Student: The target is a cyclophilin-like domain-containing protein from Thermotogota.

Target sequence: MEKQGYKVKITIGGRMLIAYLEDNATSRTFKKMLPLTLPMLNLYGRELAYRFPDPLPTECLRSDEYSVGDIVYWPPRHSFVILYKQTGEKFTRQHVGHVIEGDLAFLEEAGNVVNVKFELLDP

Starting nanobody, numbered sequentially: EVQLVESGGGLVQAGGSLRLFCAASGFTLSDYITAWLRQAPGKRREWVALIAPDGNIVYADSVKDRFTISRDNAKNTVSLQMNSLKPEDTAIYFCARLDGYLDWLWGQGTQVTVSS

Here is the predicted structure of the unmutated complex.
Amino acid sequence: MEKQGYKVKITIGGRMLIAYLEDNATSRTFKKMLPLTLPMLNLYGRELAYRFPDPLPTECLRSDEYSVGDIVYWPPRHSFVILYKQTGEKFTRQHVGHVIEGDLAFLEEAGNVVNVKFELLDP
Amino acid sequence: EVQLVESGGGLVQAGGSLRLFCAASGFTLSDYITAWLRQAPGKRREWVALIAPDGNIVYADSVKDRFTISRDNAKNTVSLQMNSLKPEDTAIYFCARLDGYLDWLWGQGTQVTVSS
């Protein structure tokens, strides 16, 4: 119970999403920062990314195909990533969680920098 | 040589104001996202304010309404006006360049100390 994952409310403009984040080293570190507003880069037509100045810890890296809605951490540039469109890219990453409620398609038309608020939902 | 140089840090009493400057050389600041970040003792670096090439500006919640980022394209500088300073604003302040394809380019930082 104490090491279970948690839910996060994600607010972008007037839109709300809910994500489930697994229990791992990366997500535990991120949880301690909540509530958190991040200026996320809108990159490659597929992802929002925030590049932390300092690395987050990782536990288990994978290189398989991602799913739309995945929340991941990419170590080389300390990138916390929300994937909103499948473009076929594969990269080595720590899985963090997945968007379980809400539609991400609007992000294709969003600007270059998107202000994203993350709030812990009642554990 | 590509470089960011911060200036304007110092000691100020709580409630006071301070203005930081970041001068870029070797590249045009307005082509990139420019950010101010800070690192308080024993803490991780955190973003404070950001200005994008299109002029979009974002602030961290902790400094909103007290800090103002601005860019002077003619001087190739970015500044951070800090008003109503609090002891918790004490930190090393860094200017940084970011774009979607490049690593962070950092300045060396400038110390801001807010005494009560």

Tutor: All structures and binding outcomes here are computer predictions, not measurements.

Student: The first trial swaps I to R at position 33 in CDR1 and V to D at position 58 in CDR2. The old residues pack on target V113 and N115, respectively. What is the consequence for binding?

Tutor: Greatly reduced predicted binding, with no reliable pose. Both swaps put charge where a hydrophobic side chain meets the target, which may be costly. The starting design remains the baseline.

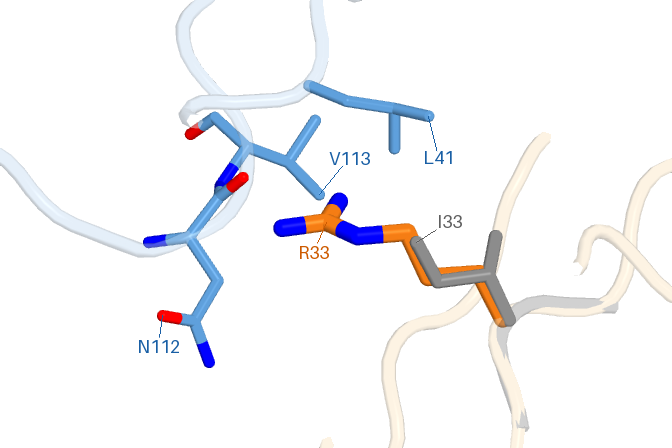
I to R at position 33, overlaid on the earlier pose near L41 and V113, with the old side chain gray, the new one orange and target residues blue. Here and below, any dashes link polar atoms that lie close in one sampled model; the discussion ignores those that don't recur across predictions.

Student: Next, L to A at position 50, V to T at 58, and W to D at 104 in CDR3. L50 touches target P39 and V113, V58 touches N115, and W104 packs on R51 and hydrogen-bonds to its backbone. Is this a worse binder?

Tutor: Yes, it is predicted to bind far worse, and its placement is uncertain. Shrinking the leucine and tryptophan probably removes useful packing.

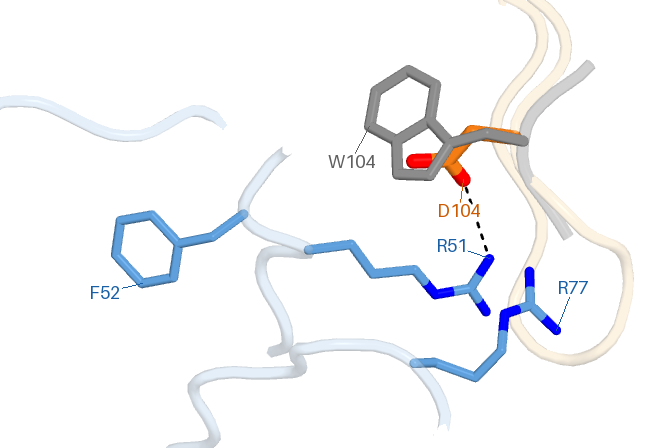
W to D at position 104, near target R51, F52 and R77.

Student: In CDR3, I'm considering D to Y at position 99, Y to H at 101 and L to Q at 102. The backbones of D99 and L102 hydrogen-bond to target R51, while Y101 rests on target Y44. Worth it?

Tutor: Probably not; predicted binding falls sharply, and no convincing complex forms. Backbone bonds depend on loop shape, which new side chains might disturb.

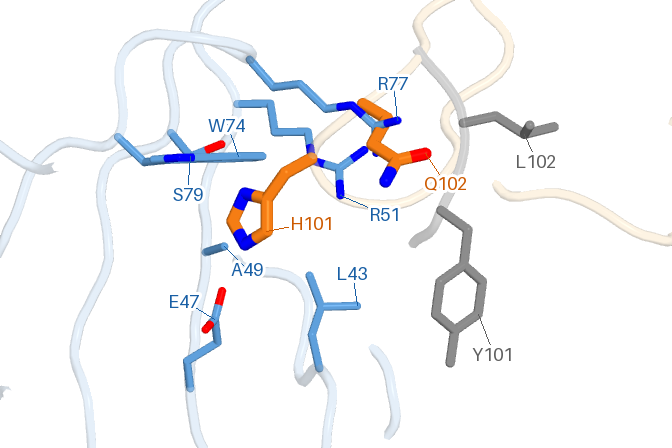
Y to H at position 101 and L to Q at 102, overlaid on the earlier pose near target R51 and R77.

Student: Tell me what I to N at position 33 and V to L at 58 do to affinity. I33 lies against target V113, and V58 against N115.

Tutor: They raise predicted affinity, so this becomes the baseline. Binder N33 only grazes target L41 and V113, and binder L98 leaves L41, but L58 now reaches target P39 and V113 as well as N115. The longer leucine may fill that patch better, though neither swap is tested alone.

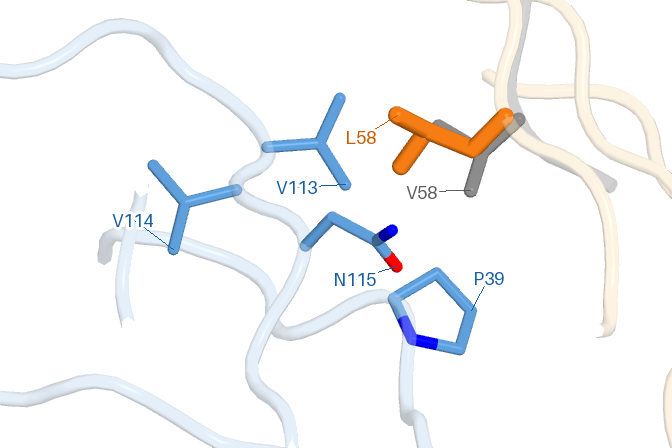
V to L at position 58, beside target P39, V113 and N115.

Student: Can L to P at both positions 50 and 102 be regarded as beneficial? L50 sits on target P39 and V113, and the L102 backbone bonds to target R51.

Tutor: No, it is predicted to be highly detrimental, leaving no dependable pose. Proline lacks a backbone NH and restricts the chain, so it could distort either site.

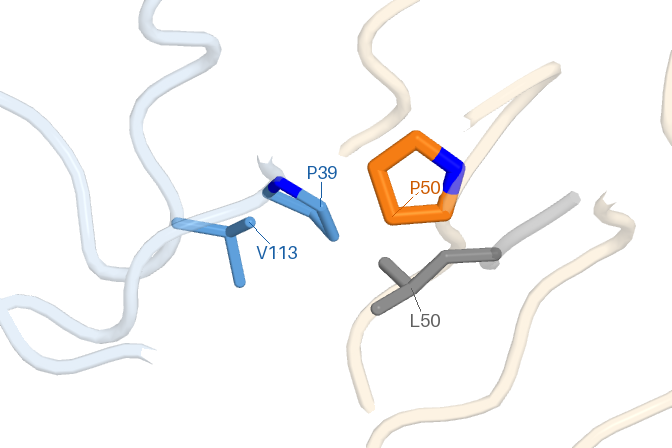
L to P at position 50, near target P39 and V113.

Student: Take I to L at position 57, L to I at 98 and G to D at 100. I57 and L98 have no steady partners, while the G100 backbone bonds to target Y44 and R51. What follows for binding?

Tutor: Reduced predicted binding. Binder L57 stays out of contact, I98 meets target L41, and D100 packs on L43 and keeps the R51 bond. Binder positions 100 and 101 lose their hold on target Y44, perhaps because the loop shifts, but the responsible swap is unclear.

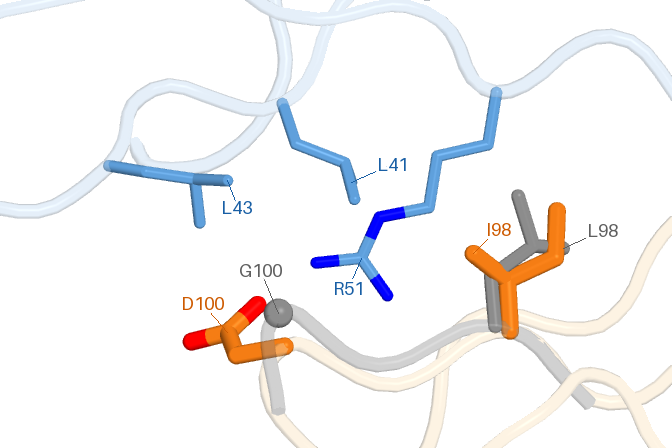
G to D at position 100 and L to I at 98, beside target L41, L43 and R51.

Student: Now N to M at position 56, G to W at 100 and Y to E at 101. N56 brushes target V113, G100 bonds to Y44 and R51, and Y101 packs on Y44 with a backbone bond to R77. Does this bind worse?

Tutor: Yes, the prediction is worse. Binder M56 packs on target V113, W100 spreads over L41, L43, Y44, A49 and S79, and E101 hydrogen-bonds to Y44. These added contacts don't explain the decline, although losing the tyrosine ring might contribute.

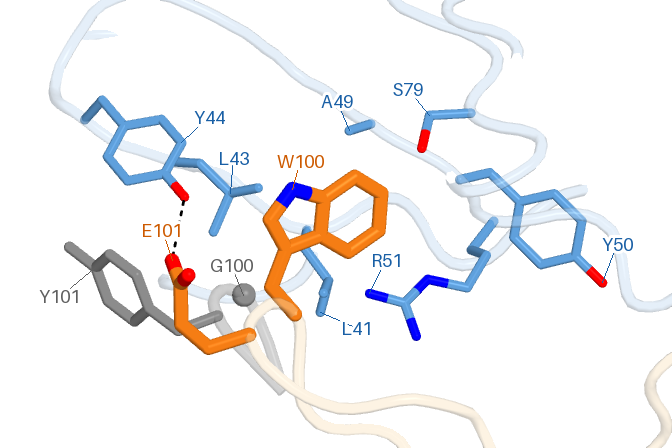
G to W at position 100 and Y to E at 101, beside target L41, L43 and Y44.

Student: How about L to V at position 58 and G to L at 100? L58 covers target P39, V113 and N115, and G100 bonds to Y44 and R51. Worth making?

Tutor: Probably not; binding is predicted to drop steeply. Binder V58 loses target V113, and L100 gains L43 but drops the Y44 bond. Binder N56 gains a bond to the V113 backbone. Shortening position 58 may hurt, but these modest changes hardly explain so large a fall.

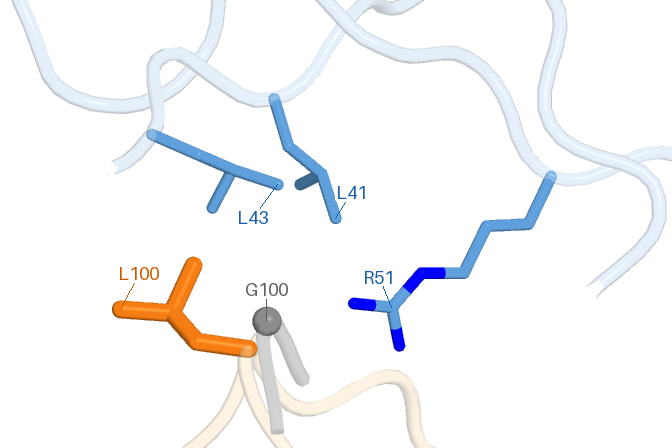
G to L at position 100, beside target L41, L43 and R51.

Student: What do N to L at position 33, Y to V at 101 and D to Q at 103 do to affinity? N33 skims target L41 and V113, Y101 contacts Y44 and R77, and D103 forms a salt bridge with R77.

Tutor: They lower predicted affinity. Binder L33 packs on target V113, but V101 loses Y44 and Q103 merely rests against R77. Binder L50 also loses V113, and D99 its R51 bond. Giving up both the ring and the charge pair plausibly outweighs the new packing.

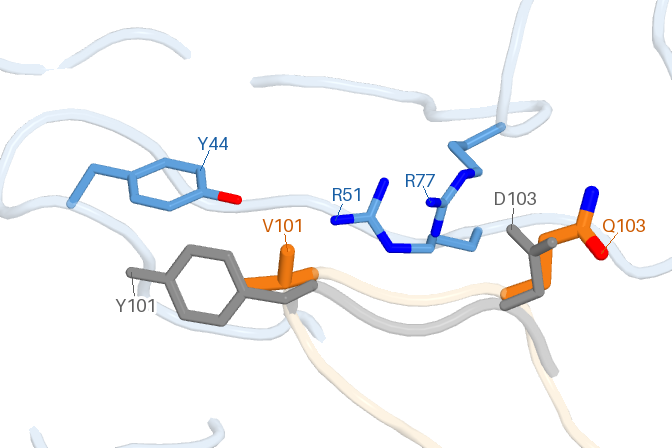
Y to V at position 101 and D to Q at 103, near target Y44, R51 and R77.

Student: Are L to P at position 50, D to Q at 99 and D to N at 103 beneficial? The originals contact target P39 and V113, R51, and R77, respectively.

Tutor: No, they are predicted to be very harmful, and the pose is unresolved. Proline may again distort the binder's strand, while neutral asparagine cannot make a salt bridge.

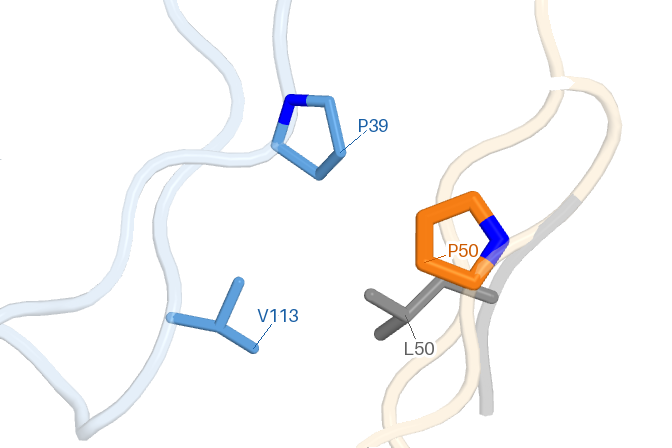
L to P at position 50, overlaid on the earlier pose near target P39 and V113.

Student: Consider N to D at position 33, Y to F at 101 and L to F at 102. N33 lightly touches target L41 and V113, Y101 meets Y44 and R77, and L102 bonds to R51. How does binding respond?

Tutor: It is greatly reduced in the prediction, with no trustworthy pose. A charge beside hydrophobic residues, a missing hydroxyl or a crowded loop could each contribute.

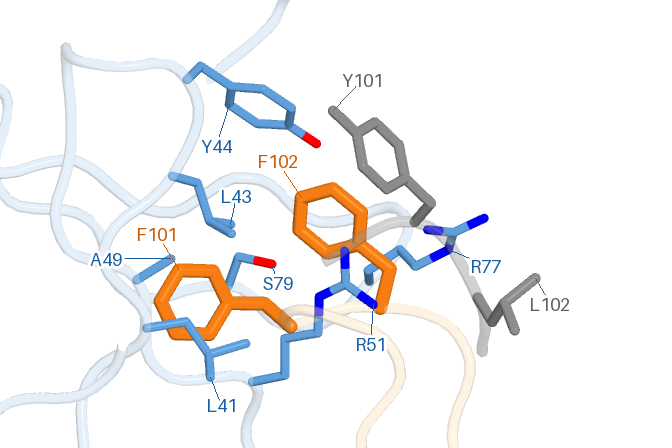
Y to F at position 101 and L to F at 102, overlaid on the earlier pose near target L43, Y44 and R51.

Student: Is the binder worse after L to Y at position 58, L to N at 102 and W to Q at 104? L58 packs on target P39, V113 and N115, and the other two bond to R51.

Tutor: Yes, far worse by prediction, and it finds no settled position. Tyrosine may be too bulky at 58, and the polar replacements strip hydrophobic bulk from CDR3.

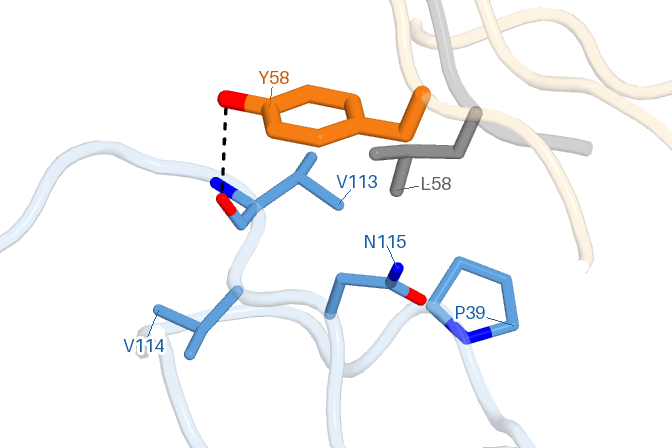
L to Y at position 58, near target P39, V113 and N115.

Student: I'm weighing L to R at position 50, G to R at 100 and Y to R at 101. L50 contacts target P39 and V113, G100 contacts Y44 and R51, and Y101 contacts Y44 and R77. Worth it?

Tutor: Probably not; a large loss is predicted, without a credible pose. Target R51 and R77 may repel the CDR3 arginines, and P39 and V113 offer a charge little compensation.

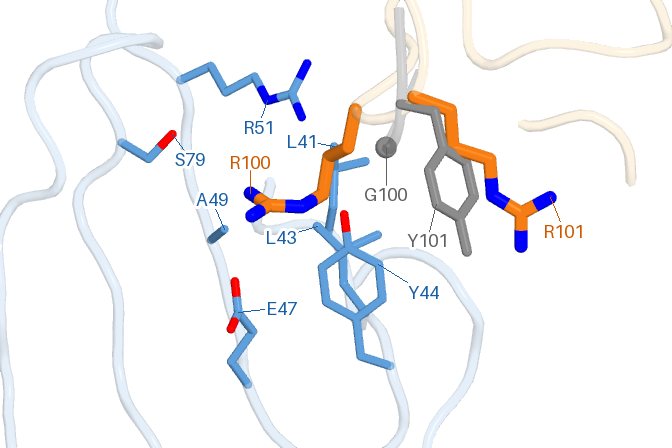
G to R at position 100 and Y to R at 101, overlaid on the earlier pose near target L43, Y44 and R51.

Student: Tell me the effect of G to D at position 100, D to Y at 103 and W to E at 104. G100 bonds to target Y44 and R51, D103 pairs with R77, and W104 lies on R51.

Tutor: They lower predicted affinity drastically, and the binding mode is unclear. Removing the salt bridge and the tryptophan together probably weakens the loop's grip.

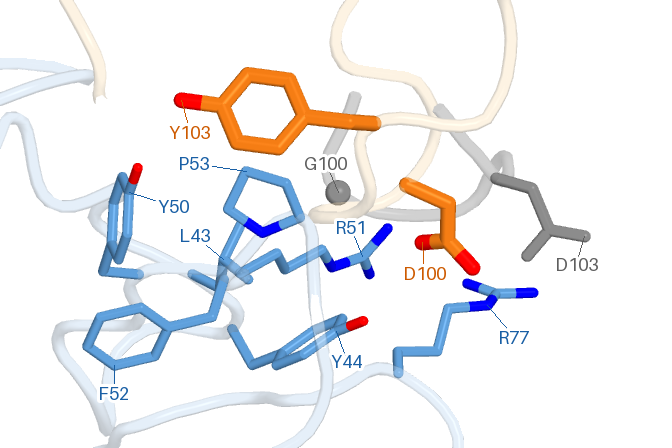
G to D at position 100 and D to Y at 103, overlaid on the earlier pose near target L43, R51 and R77.

Student: Would A to M at position 52, D to L at 99 and D to W at 103 help? A52 just reaches target V113, D99 bonds to R51, and D103 pairs with R77.

Tutor: No, they are predicted to hurt badly, with no reliable docking. Replacing acids with hydrophobic residues likely suits this arginine-bearing surface poorly.

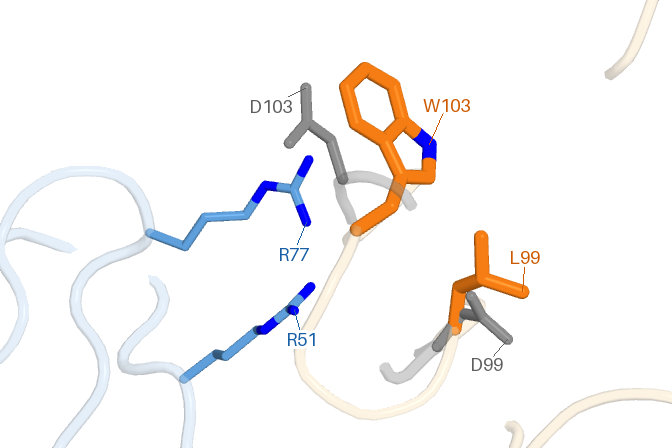
D to W at position 103 and D to L at 99, overlaid on the earlier pose near target R51 and R77.

Student: Summarise the effect of L to Y at position 58 and G to Y at 100. L58 sits against target P39, V113 and N115, and G100 bonds to Y44 and R51.

Tutor: Much weaker predicted binding, and an uncertain pose. Tryptophan at 100 still gives a modelled complex, whereas both variants with tyrosine at 58 do not, so crowding at 58 is a reasonable suspect.

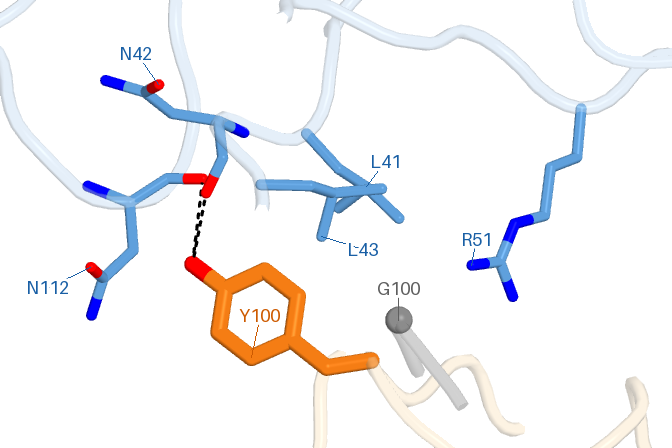
G to Y at position 100, near target L41, L43 and R51.

Student: Do N to V at position 56, D to N at 99 and Y to F at 101 make a worse binder? N56 grazes target V113, D99 bonds to R51, and Y101 meets Y44 and R77.

Tutor: Yes, it is predicted to bind far worse, with no well-defined pose. The earlier contacts don't explain such a loss from mild swaps. The binder's D99 charge or Y101 hydroxyl might support the loop's shape.

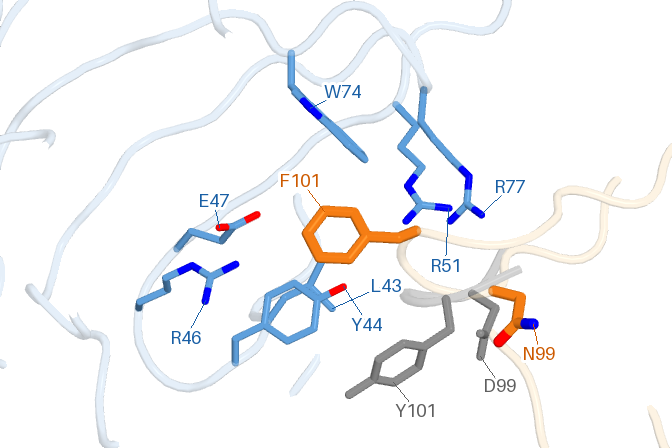
Y to F at position 101 and D to N at 99, overlaid on the earlier pose near target Y44, R51 and R77.

Student: What about L to F at position 50 and L to T at 58? Both leucines pack on target P39 and V113, and L58 also on N115. Worth trying?

Tutor: Probably not; binding is predicted to fall. Binder F50 keeps its partners, while T58 hydrogen-bonds to target N115 but loses P39 and V113. CDR3 gains packing on target L41 and L43, yet loses Y44 packing and the R51 bonds from positions 99 and 100. The swaps may tilt the whole binder.

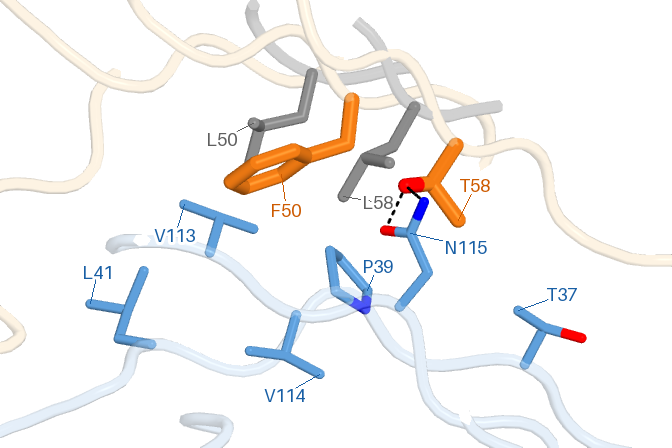
L to T at position 58 and L to F at 50, beside target P39, V113 and N115.

Student: What do P to K at position 53, N to K at 56 and G to D at 100 do to affinity? Binder P53 has no steady contact, N56 brushes target V113, and G100 bonds to Y44 and R51.

Tutor: They raise predicted affinity greatly, making this the baseline. Binder K53 remains free, K56 hydrogen-bonds to the backbone of target V113, and D100 packs on L43 while keeping its R51 bond. Binder L98 regains target L41, though L50 and L58 leave V113. The K56 bond may help, and an acid may suit the nearby arginines. But D100 also appears in losing variants, so the credit belongs to the combination.

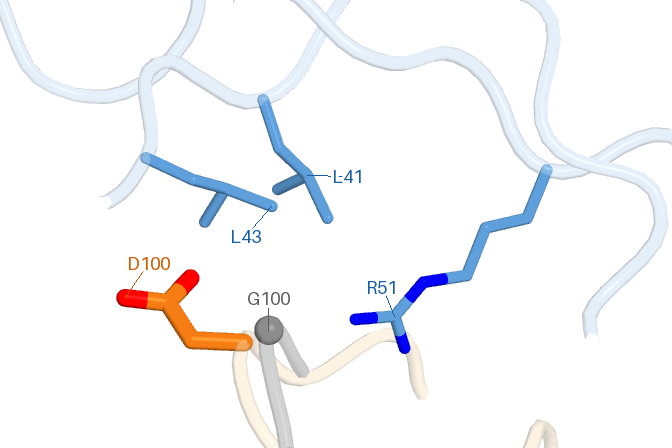
G to D at position 100, beside target L41, L43 and R51.

Student: Which design is best overall?

Tutor: That one, predicted to bind far better than the start, with a confidently modelled interface. It carries binder N33, K53, K56, L58 and D100.

Final sequence: EVQLVESGGGLVQAGGSLRLFCAASGFTLSDYNTAWLRQAPGKRREWVALIAKDGKILYADSVKDRFTISRDNAKNTVSLQMNSLKPEDTAIYFCARLDDYLDWLWGQGTQVTVSS

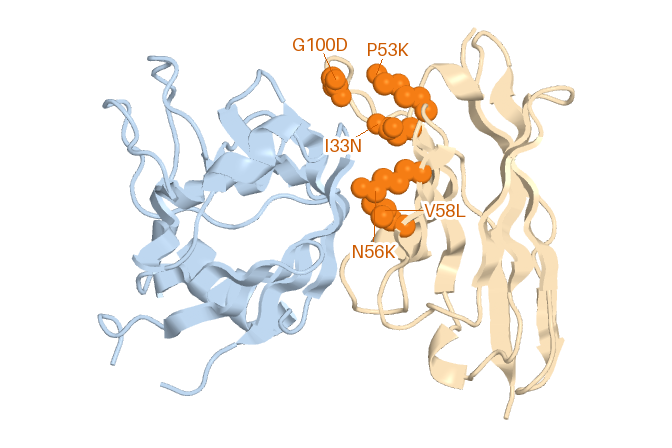
The final complex, with the target pale blue, the binder pale orange and side chains that differ from the start as orange spheres.

Student: So what does this target want from a binder?

Tutor: The predictions favor a CDR3 that hydrogen-bonds to target R51 through binder positions 99, 100, 102 and 104. They favor keeping D99, L102 and W104, with tyrosine at 101 against target Y44 and aspartate at 103 opposite R77. Around target P39, V113 and N115, they favor leucines at binder positions 50 and 58, plus lysine at 56 in combination with K53 and D100.

The unchanged framework also carries the modelled interface. Binder W47 covers target T37, L38 and P39, binder L37 and W106 pack on target P53, binder R44 and R45 engage D54, and binder D61 pairs with K117.

The predictions argue against prolines at binder positions 50 and 102, tyrosine at 58, charges at 33, 50 or 58, arginines in CDR3, and losing D103 or W104. Since every swap comes with others, these preferences are inferences from combinations.